The target is a DNA-binding MarR family transcriptional regulator from Catenibacillus scindens.

Target sequence: MEIIKWLSITARYTRIYLDKELAPLNLNSSQYMYVIRVCQEPGITQDRFLKLFYVNPSNITRSLARLEKDGFIRRESYPGDRRTWRLWPTRRAIEANKKIQKIIADMEGYLTDHLDDSQARWLREWLEDAGKKVILQTSKDFFQERG

Starting antibody Fv, numbered sequentially along each chain: VH: EVKLEESGGGLVQPGGSMKLSCAASGFDFGNREIDWVRQSPEKGLEWVAEIDRLSGKLAIHYAESVKGRFTVSRDDSKSSVYLQMNSLRAEDTGIYYCSGPLLGYWGQGTLVTVSA VL: QVVLTQSPGIMSASPGEKVTITCSASSSVSLIYWFQQKPGTSPKLWIYSTSTLMSGVPARFRGSGSGTSYSLTISRMEAEDAATYYCQQFDESTVTFGGGTKLEIK

In silico complex, binder last:
């Protein structure tokens, strides 16, 4: 079975494709999910992205700083808690959100154009379950507890 | 608590001028946008202008219907936004609101009547 | 520029009835915002980002839709819900509003 090979190929070339399609918006494949989520949930706290996207805190901080610099989000700290950042979309982000959604939908449609709805749902569920298994397998605390 | 308070409305003749003020509090005024929106029975809610400051850069946009006649400005030290309206027409009659951020909060409105 | 068309322009509903107000866009939009306005008061943001209720908005309200078709739904009409409702969107560096739907209690 070559599942690991094709997961690696798919992830690498999907990222390349998204970087190209998002470039006219001054965005890349590591940034677009933050824009979508902040538009959907104005005021979302920065720390929620760890659970939403399974990305380490330093990558989150770097991505948000670039998005702020490029005029997509505003960050706001609350008094008494400098580590709790709330994130607000700019109008540039709201305008970009429509184009991002179309780019993502077109790519997902292309990847699943030979599947019916049941098969596509099964594929999504399988990928989600597999991803969670790998995340769990790489956790030092969980591996020690299960060992 | 976010608060927005408009003032400066009244009766004015066609071709005249008027300046509206909006006092804002309860948010980071120096880094957020404020809009002017007007309302009339004939046109309903109609956006007039946006003034924003993002990372020190001022951005201003106007509705086509008021471009060249209206000027929006801000004074961050007074947490205030202004709308200078020149060459007023009967169709500019309405209640003028300031609103923001992201149209989330609205003042009480100030009535502008343009009539001979 | 995107034109938002609301339907119906005026409607009446009895207490407990389900109410649906629609907002149709002339082209695809990113997100729709809904405002409630009662006579003699300013508009209030009611639903933002298409489906999220502002704090204090009763749970009987629901916003939904995508692309060019959006709606505001009240599961069970109450007398206090009588008001005019506007949809709004940000697009192309402008702001546009729907024409409004006046909702009356029977």
């Amino acid at each position: 079975m070559e599942i690991i090979k094709w997961l690696s190929i798919t992830a690498r070339y999907t990222r390349i494709y998204l970087d190209k399609e998002l470039a006219p918006l001054n965005l890349n494949s590591s940034q677009y999910m933050y824009v979508i989520r902040v538009c959907q949930e104005p005021g979302i706290t920065q720390d929620r992205f760890l659970k939403l996207f399974y990305v380490n805190p330093s990558n989150i901080t770097r991505s948000l700083a670039r998005l702020e610099k490029d005029g997509f989000i505003r960050r706001e700290s609350y008094p008494g808690d400098r580590r709790t950042w709330r994130l607000w979309p700019t109008r540039r982000a709201i305008e970009a959100n429509k184009k991002i959604q179309k780019i993502i939908a077109d790519m997902e449609g292309y990847l699943t154009d030979h599947l019916d709805d049941s098969q596509a749902r099964w594929l999504r569920e399988w990928l989600e379950d597999a991803g969670k298994k790998v995340i769990l397998q790489t956790s030092k605390d969980f591996f020690q507890e299960r060992g | 608590e976010v608060k927005l308070e408009e003032s400066g409305g009244g009766l004015v003749q066609p071709g005249g001028s008027m300046k509206l003020s909006c006092a804002a509090s309860g948010f980071d005024f120096g880094n957020r946008e404020i809009d002017w929106v007007r309302q009339s029975p004939e046109k309903g809610l109609e956006w007039v202008a946006e003034i924003d400051r993002l990372s020190g850069k001022l951005a201003i946009h106007y509705a086509e219907s008021v471009k060249g006649r209206f000027t929006v400005s801000r004074d961050d030290s007074k947490s205030s936004v202004y709308l200078q309206m020149n060459s007023l027409r009967a169709e500019d009659t309405g209640i003028y609101y300031c609103s923001g951020p992201l149209l989330g909060y609205w003042g009480q409105g100030t009535l502008v009547t343009v009539s001979a | 520029q995107v034109v938002l068309t609301q339907s119906p322009g005026i409607m009446s509903a009895s207490p407990g009835e389900k109410v649906t107000i629609t907002c149709s866009a002339s082209s695809s939009v990113s997100l729709i915002y809904w405002f409630q306005q009662k006579p003699g008061t300013s508009p209030k943001l009611w639903i933002y980002s298409t489906s999220t209720l502002m704090s204090g908005v009763p749970a009987r309200f629901r916003g939904s839709g995508s692309g060019t078709s959006y709606s505001l739904t009240i599961s069970r009409m109450e007398a206090e819900d009588a008001a005019t409702y506007y949809c709004q969107q940000f697009d192309e560096s402008t702001v546009t509003f729907g024409g409004g739907t006046k909702l009356e209690i029977k």

Every structure and binding outcome described here is predicted by computation rather than measured.

## Variant 1

The backbone of heavy Asn31 hydrogen-bonds to target Arg74, and heavy Leu54 rests against target Gly71, Arg74 and Thr90. What does heavy Asn31Lys/Leu54Ile do?

Prediction: Predicted affinity falls, so the starting design remains the current lead. Heavy Lys31 keeps the backbone bond, but heavy Ile54 reaches only target Gly71. Reduced packing or a positive charge near Arg74 could be responsible.

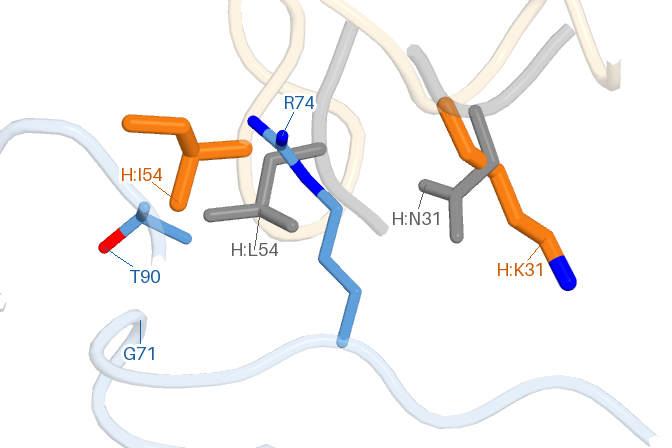
Heavy Asn31Lys/Leu54Ile beside target Gly71, Arg74 and Thr90, with old side chains gray, new ones orange and target residues blue. Each close-up shows one of several predicted models, with close polar atoms joined by dashes; some don't hold up in repeat predictions, and the text doesn't count them.

## Variant 2

Heavy Arg32 sits near target Arg74, another positive charge. What if it changes along with the previous pair, giving heavy Asn31Lys/Arg32His/Leu54Ile?

Prediction: This is a far poorer predicted binder than the current lead. No reliable binding arrangement emerges, so contacts cannot explain the loss.

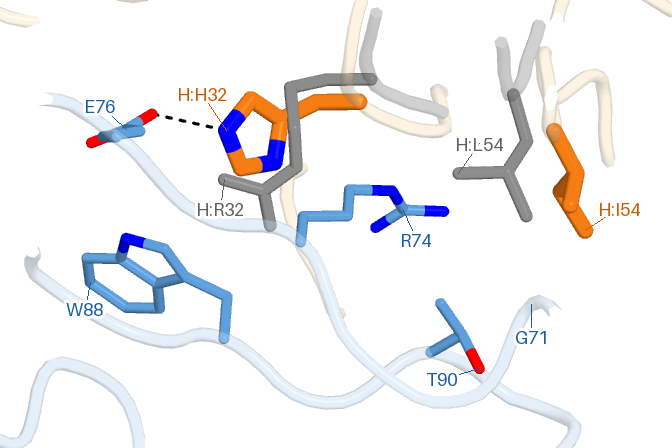
Heavy Arg32His/Leu54Ile near target Gly71, Arg74, Glu76 and Trp88.

## Variant 3

Heavy Gly104, in CDR-H3, has no consistent contact with the target. How does heavy Gly104Phe fare?

Prediction: Predicted affinity rises, and this variant becomes the current lead. The new ring lies against target Pro42 and Trp88, probably burying nonpolar surface that glycine leaves uncovered. Contacts shift elsewhere too: light Glu92 meets target Arg92, while light Ser28 and Ser30 lose their hydrogen bonds to target Lys98 and Ile94, respectively.

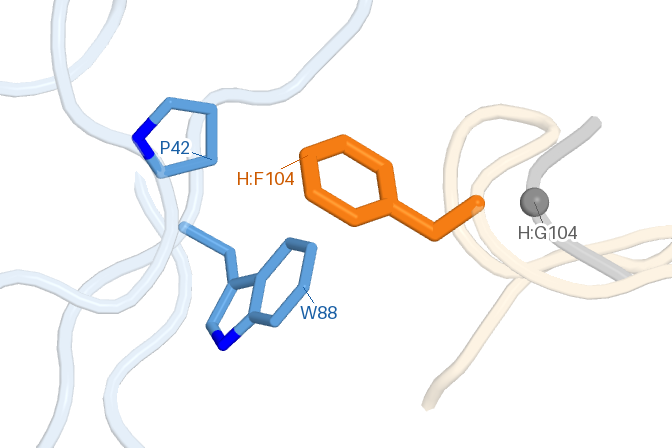
Heavy Gly104Phe with target Pro42 and Trp88.

## Variant 4

Heavy Ser55, in CDR-H2, also lacks a lasting target contact. What follows from heavy Ser55Ala?

Prediction: Predicted affinity is essentially unchanged, and the current lead keeps serine. Alanine does not engage the target either, suggesting that the hydroxyl matters little here.

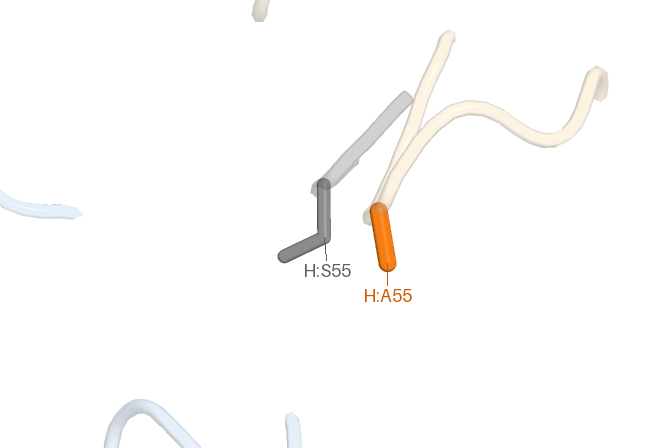
Heavy Ser55Ala, with no target residue near enough to show.

## Variant 5

Heavy Glu33 forms a salt bridge with target Arg74, and light Thr52 grazes target Gln40. What is the effect of heavy Glu33Asp with light Thr52Asn?

Prediction: The pair is predicted to strengthen binding, and both mutations enter the current lead. The shorter heavy Asp33 pairs with target Arg91 instead, while light Asn52 hydrogen-bonds to the backbone of target Gln40. Either a better placed carboxylate or the new hydrogen bond could account for the gain.

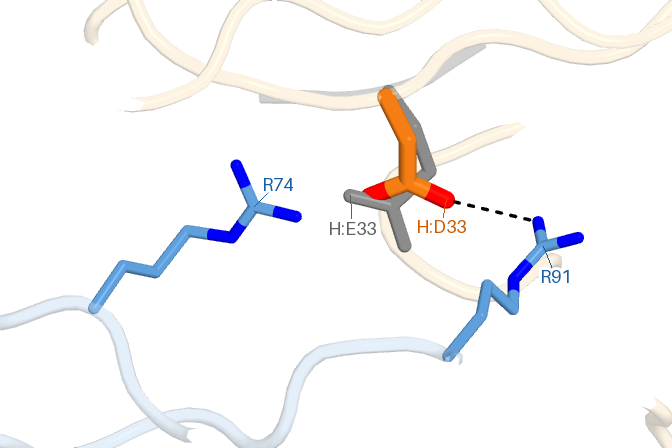
Heavy Glu33Asp with target Arg74 and Arg91.

## Variant 6

Light Leu31, in CDR-L1, sits against target Cys39. Does light Leu31Ile make a difference?

Prediction: Predicted affinity is lower, so leucine stays. Isoleucine only skims target Cys39, Ile94 and Asn97. It is similarly hydrophobic, but branching closer to the backbone probably fits this surface less well.

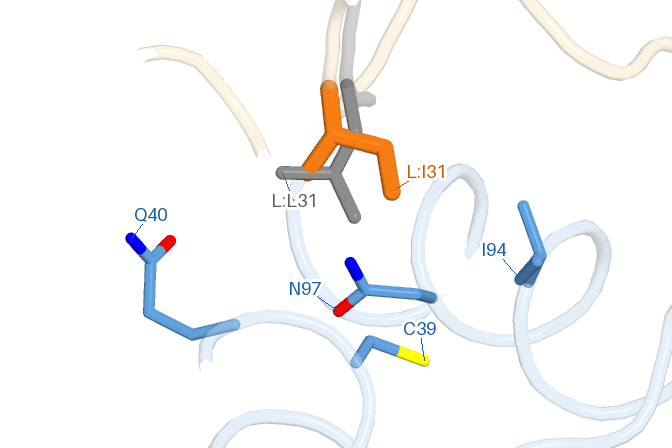
Light Leu31Ile among target Cys39, Gln40, Ile94 and Asn97.

## Variant 7

Light Ser49, in CDR-L2, nestles against target Gln40 and hydrogen-bonds to the target backbone at Cys39 and Gln40. Its own backbone also bonds to Gln40. What happens with light Ser49Gln?

Prediction: Predicted affinity falls sharply, and the mutation is dropped. The antibody cannot be placed on the target with confidence. Glutamine may be too long for a site so close to the target backbone.

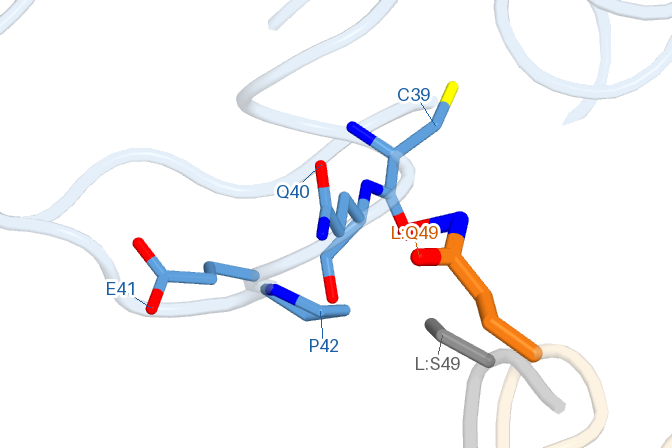
Light Ser49Gln beside target Cys39, Gln40, Glu41 and Pro42.

## Variant 8

In the current lead, heavy Arg32 lies along target Arg74 and Trp88 and forms a salt bridge with target Glu76. How does heavy Arg32Val compare?

Prediction: It is predicted to weaken binding greatly, so arginine is retained. Valine makes only glancing contact with target Arg74, and heavy Leu102 trades target Trp88 for Ile94. Arginine's reach and pairing with Glu76 apparently outweigh any repulsion from Arg74.

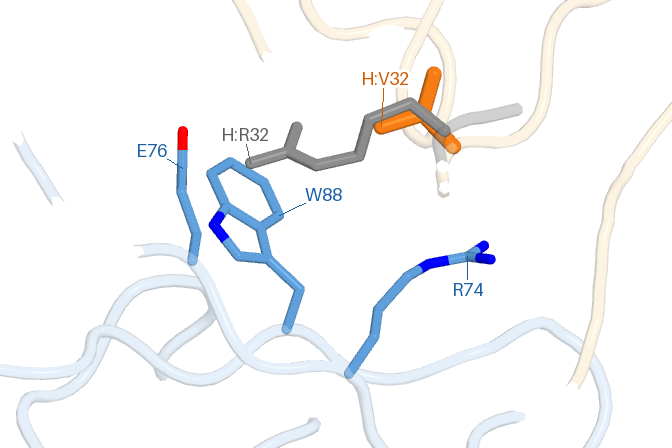
Heavy Arg32Val with target Arg74, Glu76 and Trp88.

## Variant 9

Heavy Phe104 covers target Pro42 and Trp88, while light Glu92 touches target Glu95. What comes of heavy Phe104Ala with light Glu92Asp?

Prediction: Predicted affinity is much lower, and neither mutation is kept. Light Asp92 gains a salt bridge to target Lys99, but heavy Ala104 loses the ring's contacts, and heavy Arg32 and Leu102 also come away from target Trp88. Removing the ring is the likely cause given variant 3, although the light mutation may contribute.

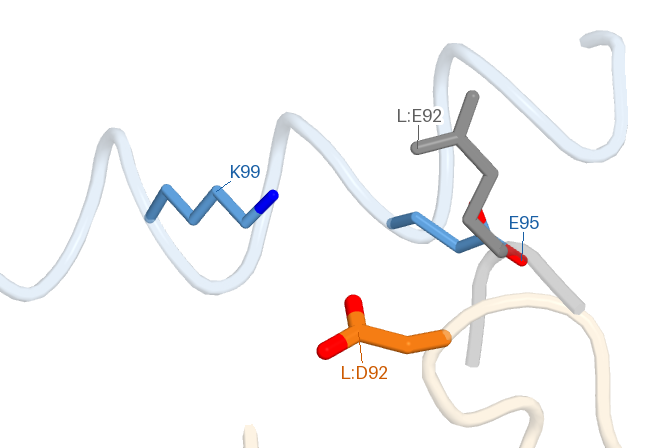
Light Glu92Asp near target Glu95 and Lys99, with the old binder overlaid on the new pose.

## Variant 10

Target Arg74 bonds to the backbone of heavy Asn31 and forms a salt bridge with heavy Asp52. What does heavy Asn31Leu/Asp52Tyr do?

Prediction: Predicted affinity decreases steeply, leaving the current lead in place. Heavy Leu31 preserves the backbone bond, but heavy Tyr52 leans on target Arg91 and the salt bridge disappears. Heavy Arg32 also loses target Trp88. The missing negative charge is a plausible cause, though the mutations are not tested separately.

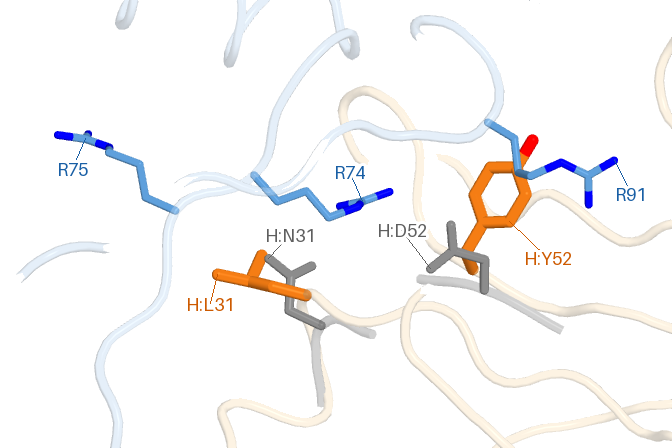
Heavy Asn31Leu/Asp52Tyr with target Arg74, Arg75 and Arg91.

## Variant 11

Light Ser49 holds target Cys39 and Gln40 through hydrogen bonds. What if light Ser49Gly removes its side chain?

Prediction: The variant is a poorer predicted binder and is set aside. Glycine merely brushes target Gln40, and the hydrogen bonds vanish, although light Leu31 now meets target Gln40 and light Tyr48 meets target Glu41. Together with variant 7, this suggests that the site needs a side chain both small and able to hydrogen-bond.

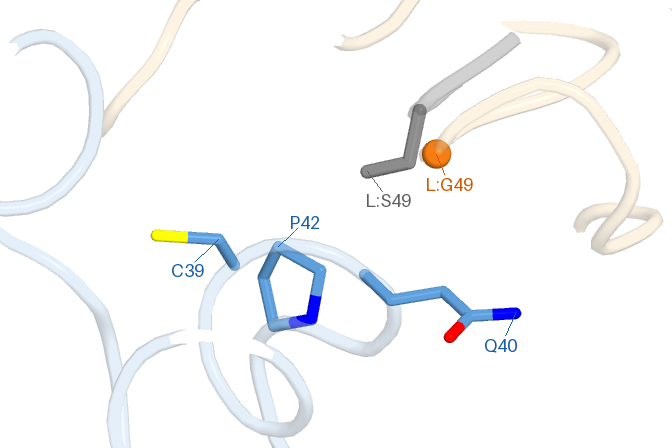
Light Ser49Gly beside target Cys39, Gln40 and Pro42.

## Variant 12

Heavy Leu54 contacts target Gly71, Arg74 and Thr90, while light Tyr33 just reaches target Cys39 and Ile94. How does heavy Leu54Gln with light Tyr33Arg fare?

Prediction: The combination is predicted to weaken binding severely and is discarded. The modelled complex is too uncertain to assign contacts. A charge near nonpolar target residues may be costly, but neither mutation can be singled out.

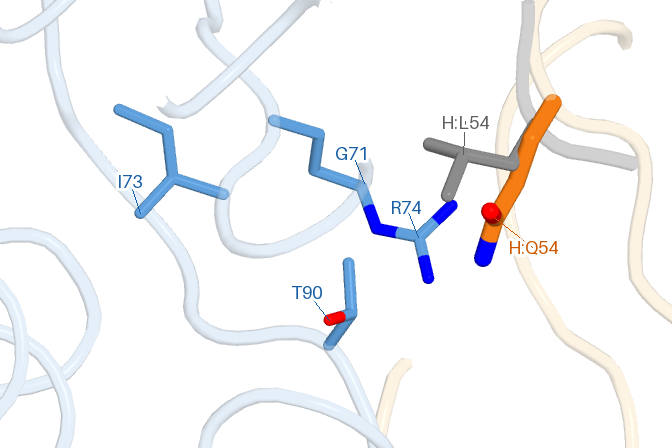
Heavy Leu54Gln, overlaid on the earlier design's pose, near target Gly71, Ile73, Arg74 and Thr90.

## Variant 13

Light Tyr48, a framework residue, rests on target Pro42, light Val95 grazes target Arg91, and heavy Leu54 meets target Gly71, Arg74 and Thr90. What results from heavy Leu54Met with light Tyr48Arg/Val95Phe?

Prediction: Predicted affinity falls far below that of the current lead, which stands. No dependable model of the complex forms, so the cause is unresolved. Losing the aromatic ring against target Pro42 is one possibility.

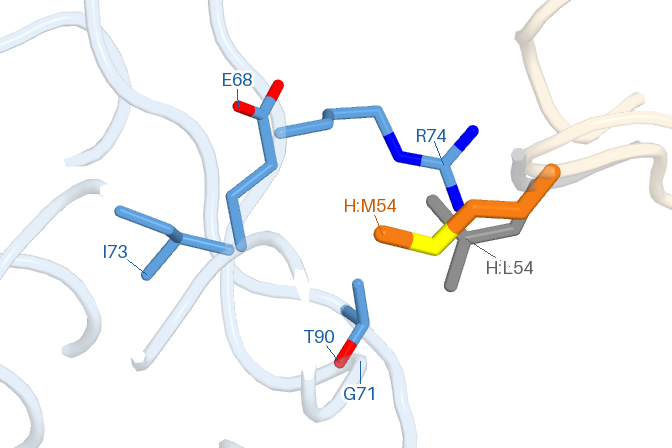
Heavy Leu54Met near target Glu68, Gly71, Arg74 and Thr90.

## Variant 14

Heavy Arg32 pairs with target Glu76 and lies against Arg74 and Trp88, while heavy Phe104 spans target Pro42 and Trp88. What is the effect of heavy Arg32His/Phe104Met?

Prediction: Predicted affinity decreases, and the current lead is unchanged. Histidine keeps arginine's packing but replaces the salt bridge with a hydrogen bond. Methionine touches target Trp88 without Pro42, and heavy Leu102 loses Trp88. Each substitute seems to do only part of the original job, so either could contribute.

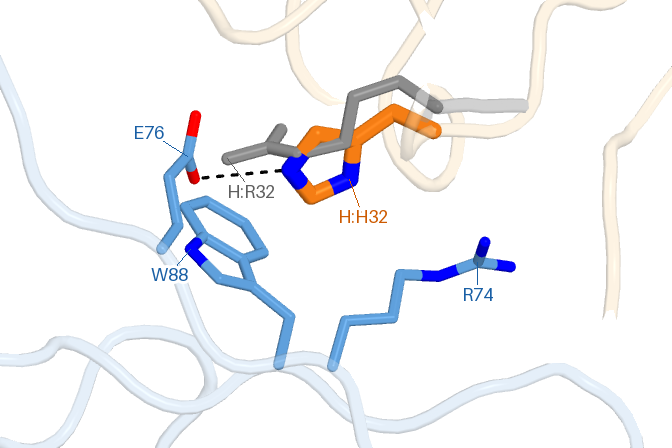
Heavy Arg32His with target Arg74, Glu76 and Trp88.

## Variant 15

Light Asp91 forms a salt bridge with target Lys98 but sits near the like charge of target Glu95. Light Thr94 has no regular target contact, and heavy Leu54 rests against target Gly71, Arg74 and Thr90. What happens with heavy Leu54Ile and light Asp91Thr/Thr94Ser?

Prediction: Predicted affinity is higher, and all three mutations join the current lead. Heavy Ile54 only brushes target Gly71 and Arg74, light Thr91 grazes target Arg91 and Glu95, and light Ser94 remains unengaged. Light Ser30 regains its packing against target Ile94. Relief of repulsion at light position 91 may help, but its salt bridge is lost and the charge of light Glu92 now approaches target Glu95. The contacts therefore do not clearly explain the gain.

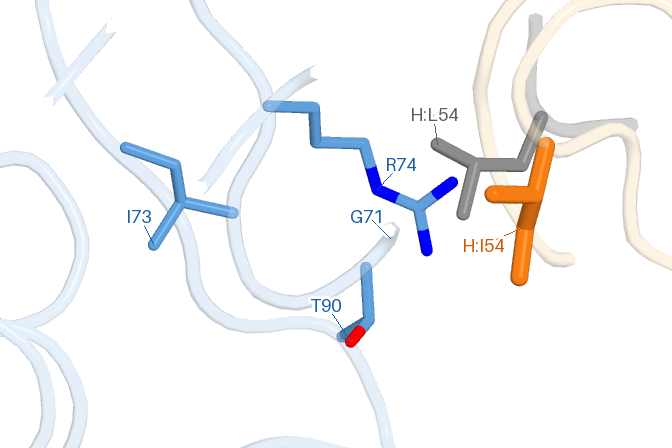
Heavy Leu54Ile near target Gly71, Ile73, Arg74 and Thr90.

## The resulting design

Variant 15 is the best overall and a far better predicted binder than the start, with a confidently modelled interface. It carries heavy Glu33Asp/Leu54Ile/Gly104Phe and light Thr52Asn/Asp91Thr/Thr94Ser.

Final sequence: VH: EVKLEESGGGLVQPGGSMKLSCAASGFDFGNRDIDWVRQSPEKGLEWVAEIDRISGKLAIHYAESVKGRFTVSRDDSKSSVYLQMNSLRAEDTGIYYCSGPLLFYWGQGTLVTVSA VL: QVVLTQSPGIMSASPGEKVTITCSASSSVSLIYWFQQKPGTSPKLWIYSTSNLMSGVPARFRGSGSGTSYSLTISRMEAEDAATYYCQQFTESSVTFGGGTKLEIK

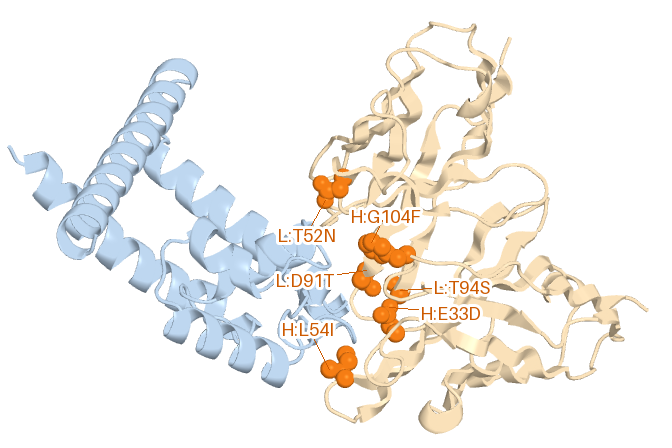
The whole final complex, with the target pale blue, the binder pale orange and side chains that differ from the start as orange spheres.

## What this target wants

The predictions favor an aromatic ring at heavy 104 over target Pro42 and Trp88, the only gain traced to a single mutation. They also favor a long, positive side chain at heavy 32 that reaches target Glu76 and Trp88. Acidic residues at heavy 33, 35, 50 and 52 complement target Arg74 and Arg91, while heavy Leu102 and light Phe90 supply nonpolar contact around target Ile94.

Along target Cys39 to Pro42, the favored light chain has leucine at 31, tyrosine at 48, a small hydrogen-bonding serine at 49 and possibly asparagine at 52. Preferences at heavy 54 and light 91 remain unsettled because neither changes alone.

The predictions argue against shrinking heavy 32 or 104, putting isoleucine at light 31, and lengthening or removing the side chain at light 49. Less certainly, they disfavor losing the acid at heavy 52 or replacing light Tyr33 or Tyr48 with arginine.